A phenylalanine sits on a beta strand of the BON domain protein from Alienimonas, with a loop leading into that strand and a helix nearby. This is the site our binder, a 122-residue nanobody, is modelled against. Every structure and binding verdict here comes from computation, and none has been measured.

Target: MAAAAFLLDRPHANLAQDLHRRASGALASSSHFRTQPVFCTVENTDEGDAVVLSGAVPSWHHKQLAQQAVMGALGRSGAFVRNRLTVAAR

Starting nanobody: QVQLVESGGGLVQAGGSLRLSCAASGRTVRIEKAGWFRQAPGKERDIVAAIGPSGDSTYYADSVKGRFTISRDNAKNTVYLQMNSLKPEDTAVYYCNARYVYLGSGKYAGSWGQGTQVTVSS

Computed backbone of the complex, before any changes:
């Protein structure tokens, strides 16, 4: 399984890109957030890797939906969500 | 490595104008969507304006509608914030955030710029 072992040598730098891809994908595939001004970034913190949500959503329900979608995409990765979305009626 | 670099901040009198720029370095990425955020001392970083990949979709916070205009120049990989009729309440560090795609690999990434100070005096 040399090819599989070679692929497993993709270290921590690719982890941040993978986390971003998962989070962005979850938001992009959702009808609630595809066109909303919701942004995500990955930050390395003292508590571990965080996926930070920034921007605006039209309700508290949307804020919770965004967090749930991203948390689901992260699974058991060990990363957590830091939700800094502003609730702003449109 | 791609860096988002803000510029165009400074000191301006109330009623004046400034234009901020956010540029992604190099030809290796295309900005997909971008937003301007601001942070005044003691406050959280809040969204000001955002623009979609084609420029057709925009968002503005209520506090800046009619005074600020977000735009983009995709050939230069640059996003702009034109700020007119500035008020002392607009004083803050302004940050851009962008989702961008690496042209070679098709992979997405995103980051903050380092910020540019805008100070509006009365």
């Amino acid at each position: 399984m040399a090819a599989a072992a070679f692929l497993l040598d993709r270290p921590h730098a690719n982890l941040a890109q993978d986390l971003h891809r998962r989070a962005s994908g979850a938001l992009a595939s959702s009808s609630h957030f595809r066109t909303q001004p919701v942004f995500c970034t990955v930050e390395n913190t003292d508590e571990g890797d965080a996926v930070v949500l920034s921007g605006a959503v039209p309700s508290w329900h949307h804020k919770q939906l965004a967090q749930q979608a991203v948390m689901g995409a992260l699974g058991r990765s060990g990363a957590f969500v830091r939700n800094r979305l502003t609730v702003a009626a449109r | 490595q791609v860096q988002l670099v803000e510029s165009g901040g400074g000191l301006v009198q109330a009623g004046g104008s400034l234009r901020l720029s956010c540029a992604a370095s190099g030809r290796t990425v295309r900005i997909e969507k971008a937003g301007w955020f601001r942070q005044a001392p003691g406050k959280e970083r809040d969204i000001v304006a955002a623009i979609g990949p084609s420029g057709d979709s925009t968002y503005y916070a209520d506090s800046v509608k009619g005074r600020f205009t977000i735009s983009r120049d995709n050939a230069k990989n640059t996003v702009y914030l034109q700020m007119n009729s500035l008020k002392p309440e607009d004083t803050a560090v302004y940050y851009c955030n962008a989702r961008y795609v690496y042209l070679g690999s098709g992979k997405y990434a995103g980051s903050w710029g380092q910020g540019t100070q805008v100070t509006v005096s009365s």

Residues are numbered sequentially along each chain, not by an antibody scheme. At the start, that phenylalanine, target Phe39, touches binder Lys33, Phe37, Ala50 and Asn97. Binder Ile47 and Tyr59 rest on target Pro37 and Ala56. Each step makes swaps in the baseline, the best design so far.

## Step 1: position 33

How would swapping lysine 33 to phenylalanine change the binder's engagement with the target?

Result: It is predicted to strengthen engagement.

In CDR1, the lysine touches target Phe39 and hydrogen-bonds to the backbone of target Val38. The ring gives up that bond but lies along the target loop from Arg34 to Pro37, still reaching Phe39. The pose shifts, and binder Arg99 gains hydrogen bonds to the loop's backbone. Broader packing and these new bonds probably both help. Phe33 joins the baseline.

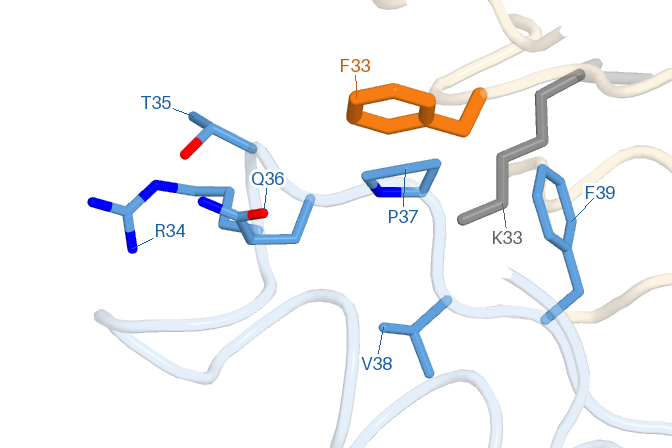
Lysine 33 (gray) to phenylalanine (orange), with target residues Arg34 to Phe39 in blue. Each close-up shows one of several predicted models, with close polar atoms joined by dashes; some don't hold up in repeat predictions, and the text doesn't count them.

## Step 2: positions 99 and 107

Is binding lower or higher after arginine 99 to glutamate and lysine 107 to aspartate?

Result: Much lower, by prediction.

The model cannot place this variant reliably. In CDR3, Arg99 bonds to the backbone of target Phe33, Arg34 and Val38, while Lys107 touches target Arg21. Glutamate cannot donate hydrogen bonds as arginine does, which makes it the likelier culprit. Neither swap is kept.

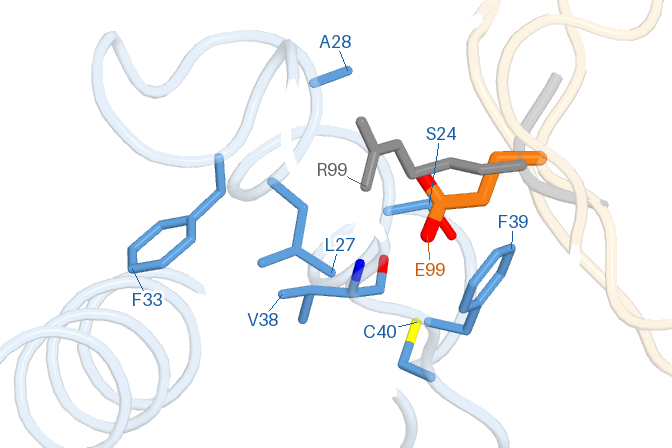
Arginine 99 to glutamate, in overlay near target Leu27, Phe33 and Val38.

## Step 3: positions 108 and 109

Would a variant with tyrosine 108 to proline and alanine 109 to glutamate bind more weakly or more strongly than the baseline?

Result: Far more weakly, the model suggests.

Tyr108 lies against Ser24, Gly25 and Ala28 on the target helix, and Ala109 grazes target His20 and Ser24. No convincing complex survives the swaps. Proline removes the aromatic ring and constrains CDR3, while glutamate adds charge, and either could be responsible.

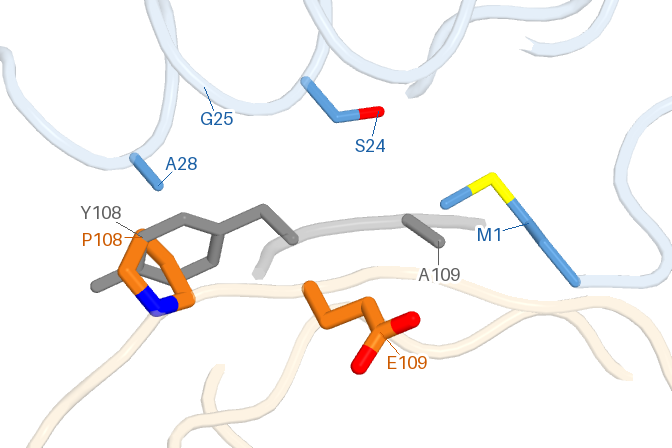
Tyrosine 108 to proline and alanine 109 to glutamate, near target Ser24, Gly25 and Ala28.

## Step 4: positions 59 and 110

Do tyrosine 59 to phenylalanine and glycine 110 to arginine reduce binding?

Result: Yes, predicted binding drops sharply.

Tyr59 in CDR2 covers target Pro37, Ala56 and Ala88, and the Gly110 backbone bonds to target His20. The variant has no dependable pose. Arginine may be too bulky where the backbone comes so close, though the lost tyrosine hydroxyl could also matter.

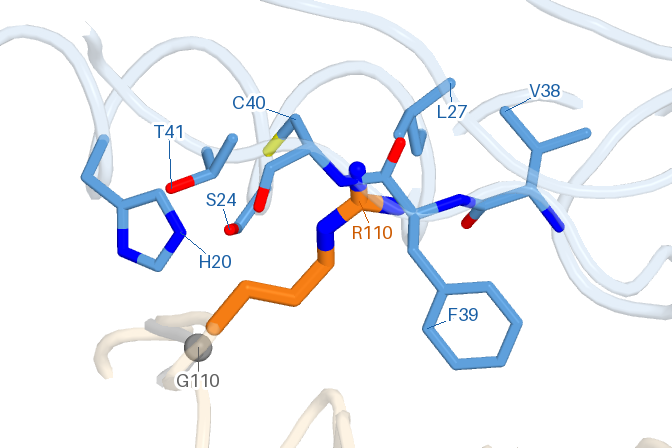
Glycine 110 to arginine, in overlay near target His20, Cys40 and Thr41.

## Step 5: positions 33, 57 and 59

With phenylalanine 33 to tyrosine, serine 57 to valine and tyrosine 59 to isoleucine, would the binder hold on more firmly?

Result: No, the modelled hold is far looser.

Phe33 and Tyr59 both touch target Pro37, while Ser57 only brushes target Thr35. Altering both rings may spoil the fit around that proline, but the variant's placement is too uncertain to tell.

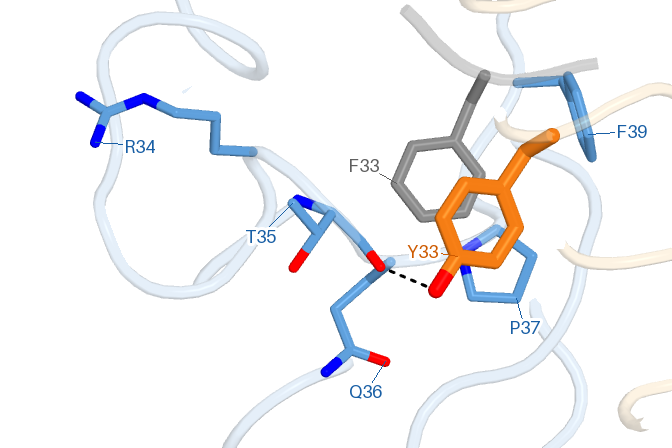
Phenylalanine 33 to tyrosine, beside target Arg34 to Pro37 and Phe39.

## Step 6: positions 100, 105 and 110

Suppose we swap tyrosine 100 to glutamine, serine 105 to lysine and glycine 110 to alanine. Does the binder become poorer?

Result: No, it is predicted to become better.

Positions 100 and 105 make no lasting target contact before or after. Position 110 trades its bond to target His20 for a light touch on target Thr41, and binder Tyr108 leaves target Gly25 and Ala28. These contacts don't explain the gain, which may come from CDR3's shape. All three swaps carry forward.

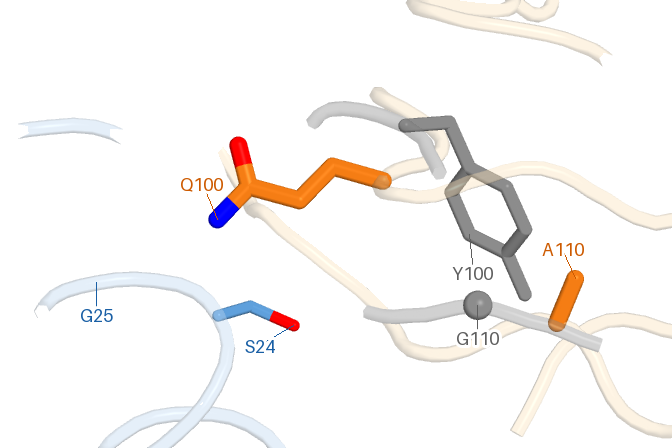
Glycine 110 to alanine and tyrosine 100 to glutamine, in overlay with target Ser24 and Gly25.

## Step 7: positions 57 and 107

What do serine 57 to isoleucine and lysine 107 to aspartate do to engagement?

Result: They strengthen it in the model.

Position 57 loses its faint contact with target Thr35, while position 107 goes from grazing target Gln17 to resting against it. An acid plausibly suits a helix that also carries target Arg21, though the two swaps aren't separated. Both are kept, which points back to Glu99 as the trouble in step 2.

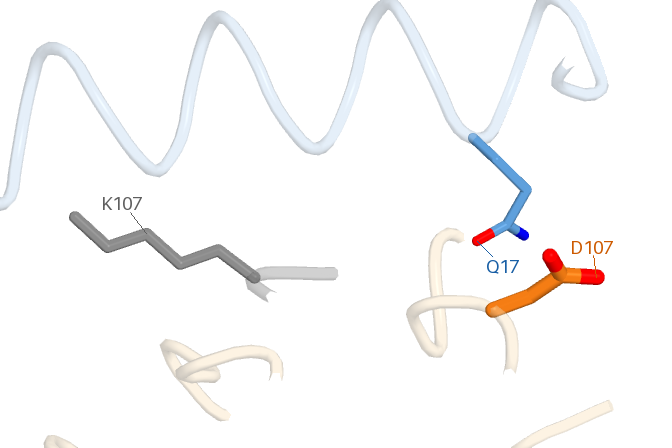
Lysine 107 to aspartate, in overlay beside target Gln17.

## Step 8: positions 50 and 108

Does binding rise or fall with alanine 50 to leucine and tyrosine 108 to tryptophan?

Result: It is predicted to fall steeply.

Both larger side chains find more to touch. Leu50 extends from target Pro37 to Phe39, Gly55 and Ala56, and Trp108 meets target Ser24, Leu27 and Ala28 in place of a backbone bond to Gln17. But the nanobody shifts, and its Ala110 loses both target His20 and a backbone-to-backbone hydrogen bond with target Val42. The extra bulk seems to displace a better arrangement, so the baseline stands.

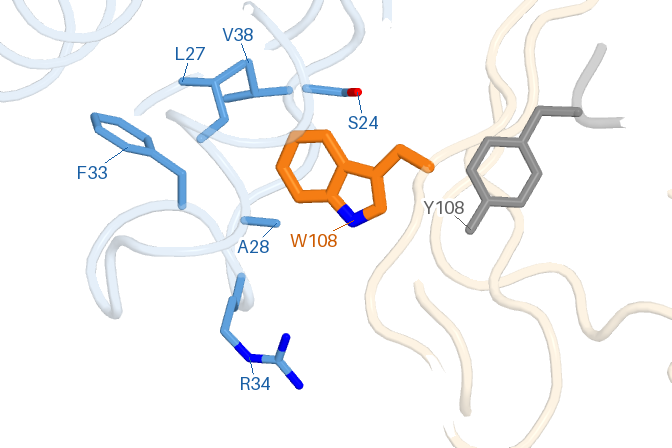
Tyrosine 108 to tryptophan, in overlay near target Ser24, Leu27 and Ala28.

## Step 9: positions 34, 97 and 110

Would alanine 34 to glutamine, asparagine 97 to leucine and alanine 110 to leucine give a weaker or a stronger binder?

Result: A much weaker one, the prediction says.

Ala34 and Asn97 border target Phe39, and Ala110 sits against target His20 and Val42. No trustworthy pose emerges. All three replacements are larger, so crowding is a reasonable guess.

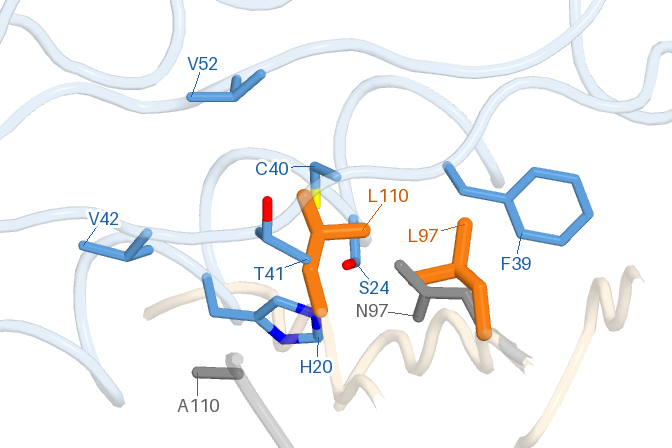
Alanine 110 to leucine and asparagine 97 to leucine, in overlay near target His20, Phe39 and Val42.

## Step 10: position 100

Does returning glutamine 100 to tyrosine reduce binding?

Result: Yes, computed binding falls a long way.

Neither side chain touches the target consistently, yet binder Ala110 loses its backbone bond to target Val42. This lone swap shows that Gln100 matters, perhaps by helping CDR3 take a shape that reaches the strand. Glutamine stays.

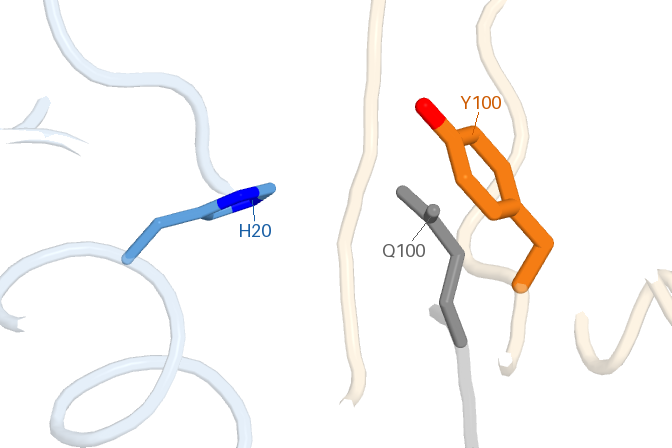
Glutamine 100 to tyrosine, with target His20.

## Step 11: position 99

Would arginine 99 to serine give a firmer hold?

Result: No, the expected hold is less firm.

Arg99 leans on target Leu27 and Ala28 and bonds to the backbone of target Phe33, Gln36 and Val38. Serine touches only target Phe39, and the pose moves. Arginine's length and hydrogen-bond donors appear to let it span helix and loop, so it remains.

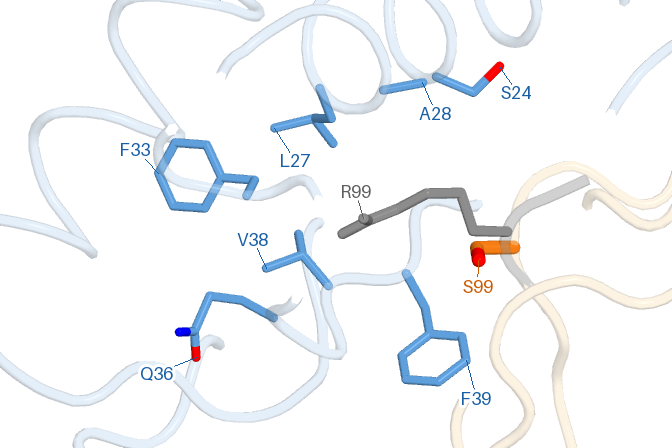
Arginine 99 to serine, near target Leu27, Phe33, Gln36, Val38 and Phe39.

## Step 12: positions 33 and 99

Suppose phenylalanine 33 to serine comes with arginine 99 to isoleucine. Is the binder poorer?

Result: Yes, far poorer in the model.

Both original residues grip the target loop, one with its ring and one through hydrogen bonds. Serine lacks the surface and isoleucine the donors, which likely explains why no clear binding position is found.

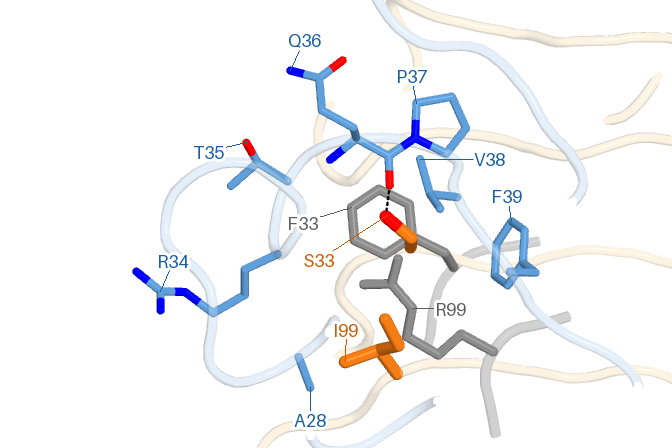
Phenylalanine 33 to serine and arginine 99 to isoleucine, along target Arg34 to Phe39.

## Step 13: positions 107 and 111

How do aspartate 107 to asparagine and serine 111 to isoleucine affect engagement?

Result: They are predicted to weaken it greatly.

Asp107 rests on target Gln17, whereas neutral Asn107 only skims Gln17 and Arg21. Ile111 loses serine's light contact with target Thr41 and Val42, and the Ala110 bond to Val42 goes too. Either the lost charge or the branched neighbor could unsettle this stretch of CDR3.

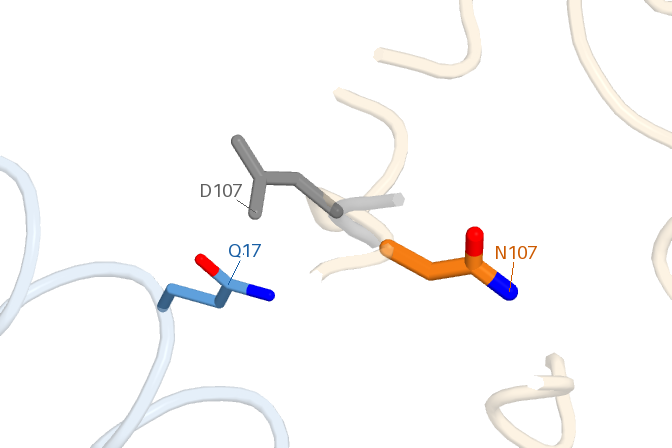
Aspartate 107 to asparagine, beside target Gln17.

## Step 14: positions 99 and 108

Is binding higher or lower after arginine 99 to aspartate and tyrosine 108 to glutamate?

Result: Far lower, as modelled.

The complex becomes too uncertain to read. Tyr108 bonds to target Gln17 through its backbone, which glutamate could in principle still do. Aspartate cannot replace Arg99's bonds to the target loop, making it the stronger suspect.

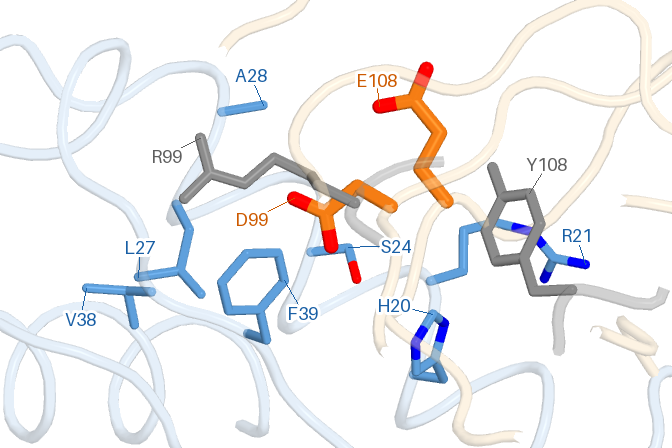
Arginine 99 to aspartate and tyrosine 108 to glutamate, in overlay near target Arg21, Leu27 and Val38.

## Step 15: positions 34, 35 and 107

Would alanine 34 to methionine, glycine 35 to arginine and aspartate 107 to tyrosine bind more strongly or more weakly than the baseline?

Result: Much more weakly, by prediction.

Ala34 and Gly35 just reach target Phe39, and Asp107 meets target Gln17. The model finds no credible fit. Long side chains may crowd Phe39 or disturb the nanobody's fold, and the acid near the helix is gone as well.

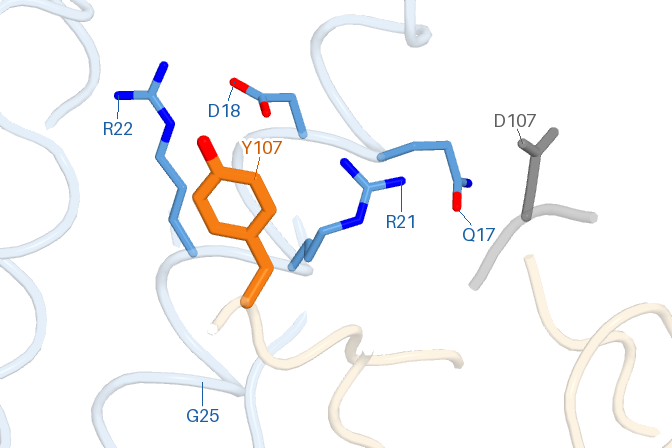
Aspartate 107 to tyrosine, in overlay near target Gln17, Asp18 and Arg21.

## Step 16: positions 52 and 54

Do glycine 52 to isoleucine and serine 54 to glutamate reduce binding?

Result: No, they increase predicted binding.

Neither CDR2 position holds a target contact before or after. Nearby, binder Ala50 moves from target Pro37 to Phe39, and binder Tyr59 gains Pro37. The benefit may be an indirect reseating of CDR2. Both swaps enter the baseline.

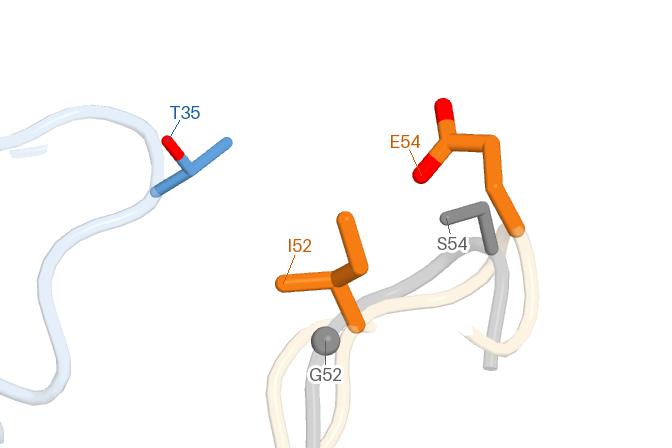
Glycine 52 to isoleucine and serine 54 to glutamate, with target Thr35.

## Step 17: positions 33, 108 and 110

With phenylalanine 33 to tryptophan, tyrosine 108 to asparagine and alanine 110 to valine, is the hold firmer?

Result: No, it is predicted to be far less firm.

Phe33 lines the target loop, Tyr108 bonds to target Gln17, and Ala110 fits against target His20 and Val42. The variant cannot be placed with confidence. Tryptophan or valine may overfill a snug spot, but no single swap can be blamed.

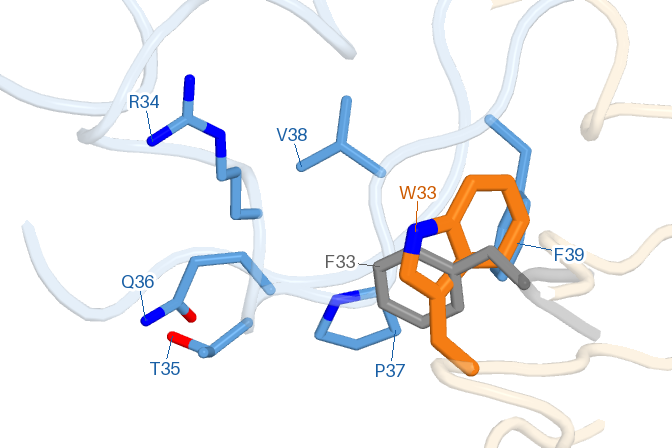
Phenylalanine 33 to tryptophan, beside target Arg34 to Phe39.

## Step 18: positions 33, 35 and 59

Suppose we make phenylalanine 33 to tyrosine, glycine 35 to valine and tyrosine 59 to phenylalanine. Is this a poorer binder?

Result: Yes, a much poorer one by computation.

The two rings flank target Pro37, and Gly35 lies at the edge of target Phe39. No reliable pose results. An added hydroxyl, a missing one or valine's bulk could each upset this patch.

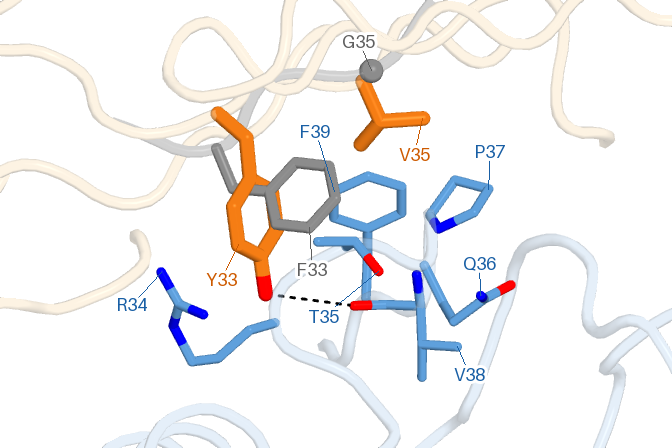
Phenylalanine 33 to tyrosine and glycine 35 to valine, beside target Arg34 to Phe39.

## Step 19: positions 52, 99 and 100

How would isoleucine 52 to glycine, arginine 99 to alanine and glutamine 100 to tyrosine change engagement?

Result: They weaken predicted engagement severely.

Ile52 has no regular target partner, but Arg99 bonds along the target loop and Gln100 now hydrogen-bonds to target Ser24. The model settles on no pose, consistent with the costs of replacing each of those two in steps 10 and 11.

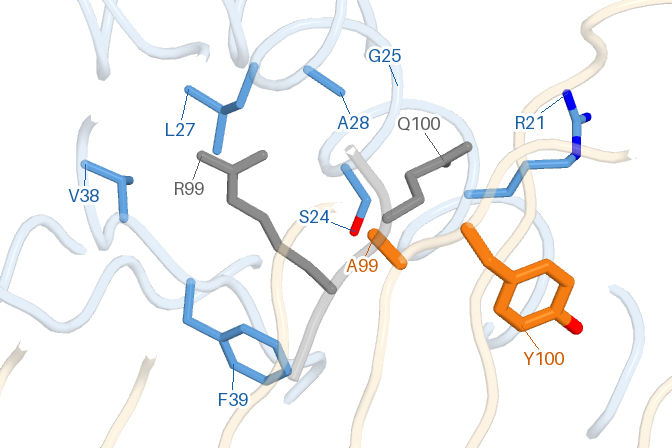
Arginine 99 to alanine and glutamine 100 to tyrosine, in overlay near target Ser24, Leu27 and Val38.

## What this target wants

The best design comes from step 16. It has a confidently modelled interface and is predicted to bind far better than the start, carrying Phe33, Ile52, Glu54, Ile57, Gln100, Lys105, Asp107 and Ala110.

Final nanobody: QVQLVESGGGLVQAGGSLRLSCAASGRTVRIEFAGWFRQAPGKERDIVAAIIPEGDITYYADSVKGRFTISRDNAKNTVYLQMNSLKPEDTAVYYCNARQVYLGKGDYAASWGQGTQVTVSS

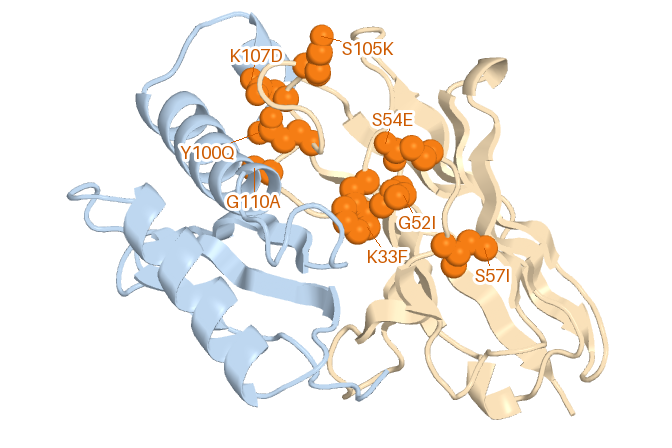
The final complex, with the target pale blue, the binder pale orange and changed side chains as orange spheres.

The predictions favor a mostly nonpolar cradle for target Pro37 and Phe39, formed by binder Phe33, Phe37, Ile47, Ala50, Tyr59 and Asn97. The best-supported choices, each tested alone, are phenylalanine at 33 along the target loop, arginine at 99 to bond with that loop's backbone, and glutamine rather than tyrosine at 100, by target Ser24.

They also favor an acid at binder position 107, which ends in a salt bridge with target Arg21, and a small alanine at 110, whose backbone pairs with target Val42. Ile52 and Glu54 help as a pair without steadily touching the target.

They argue against replacing Arg99, and against swaps that cost the bond to target Val42. With less certainty, since those swaps came in groups, they disfavor added bulk at binder positions 34, 35 and 50, anything larger than alanine at 110, and replacements for Phe33, Tyr59 or Tyr108.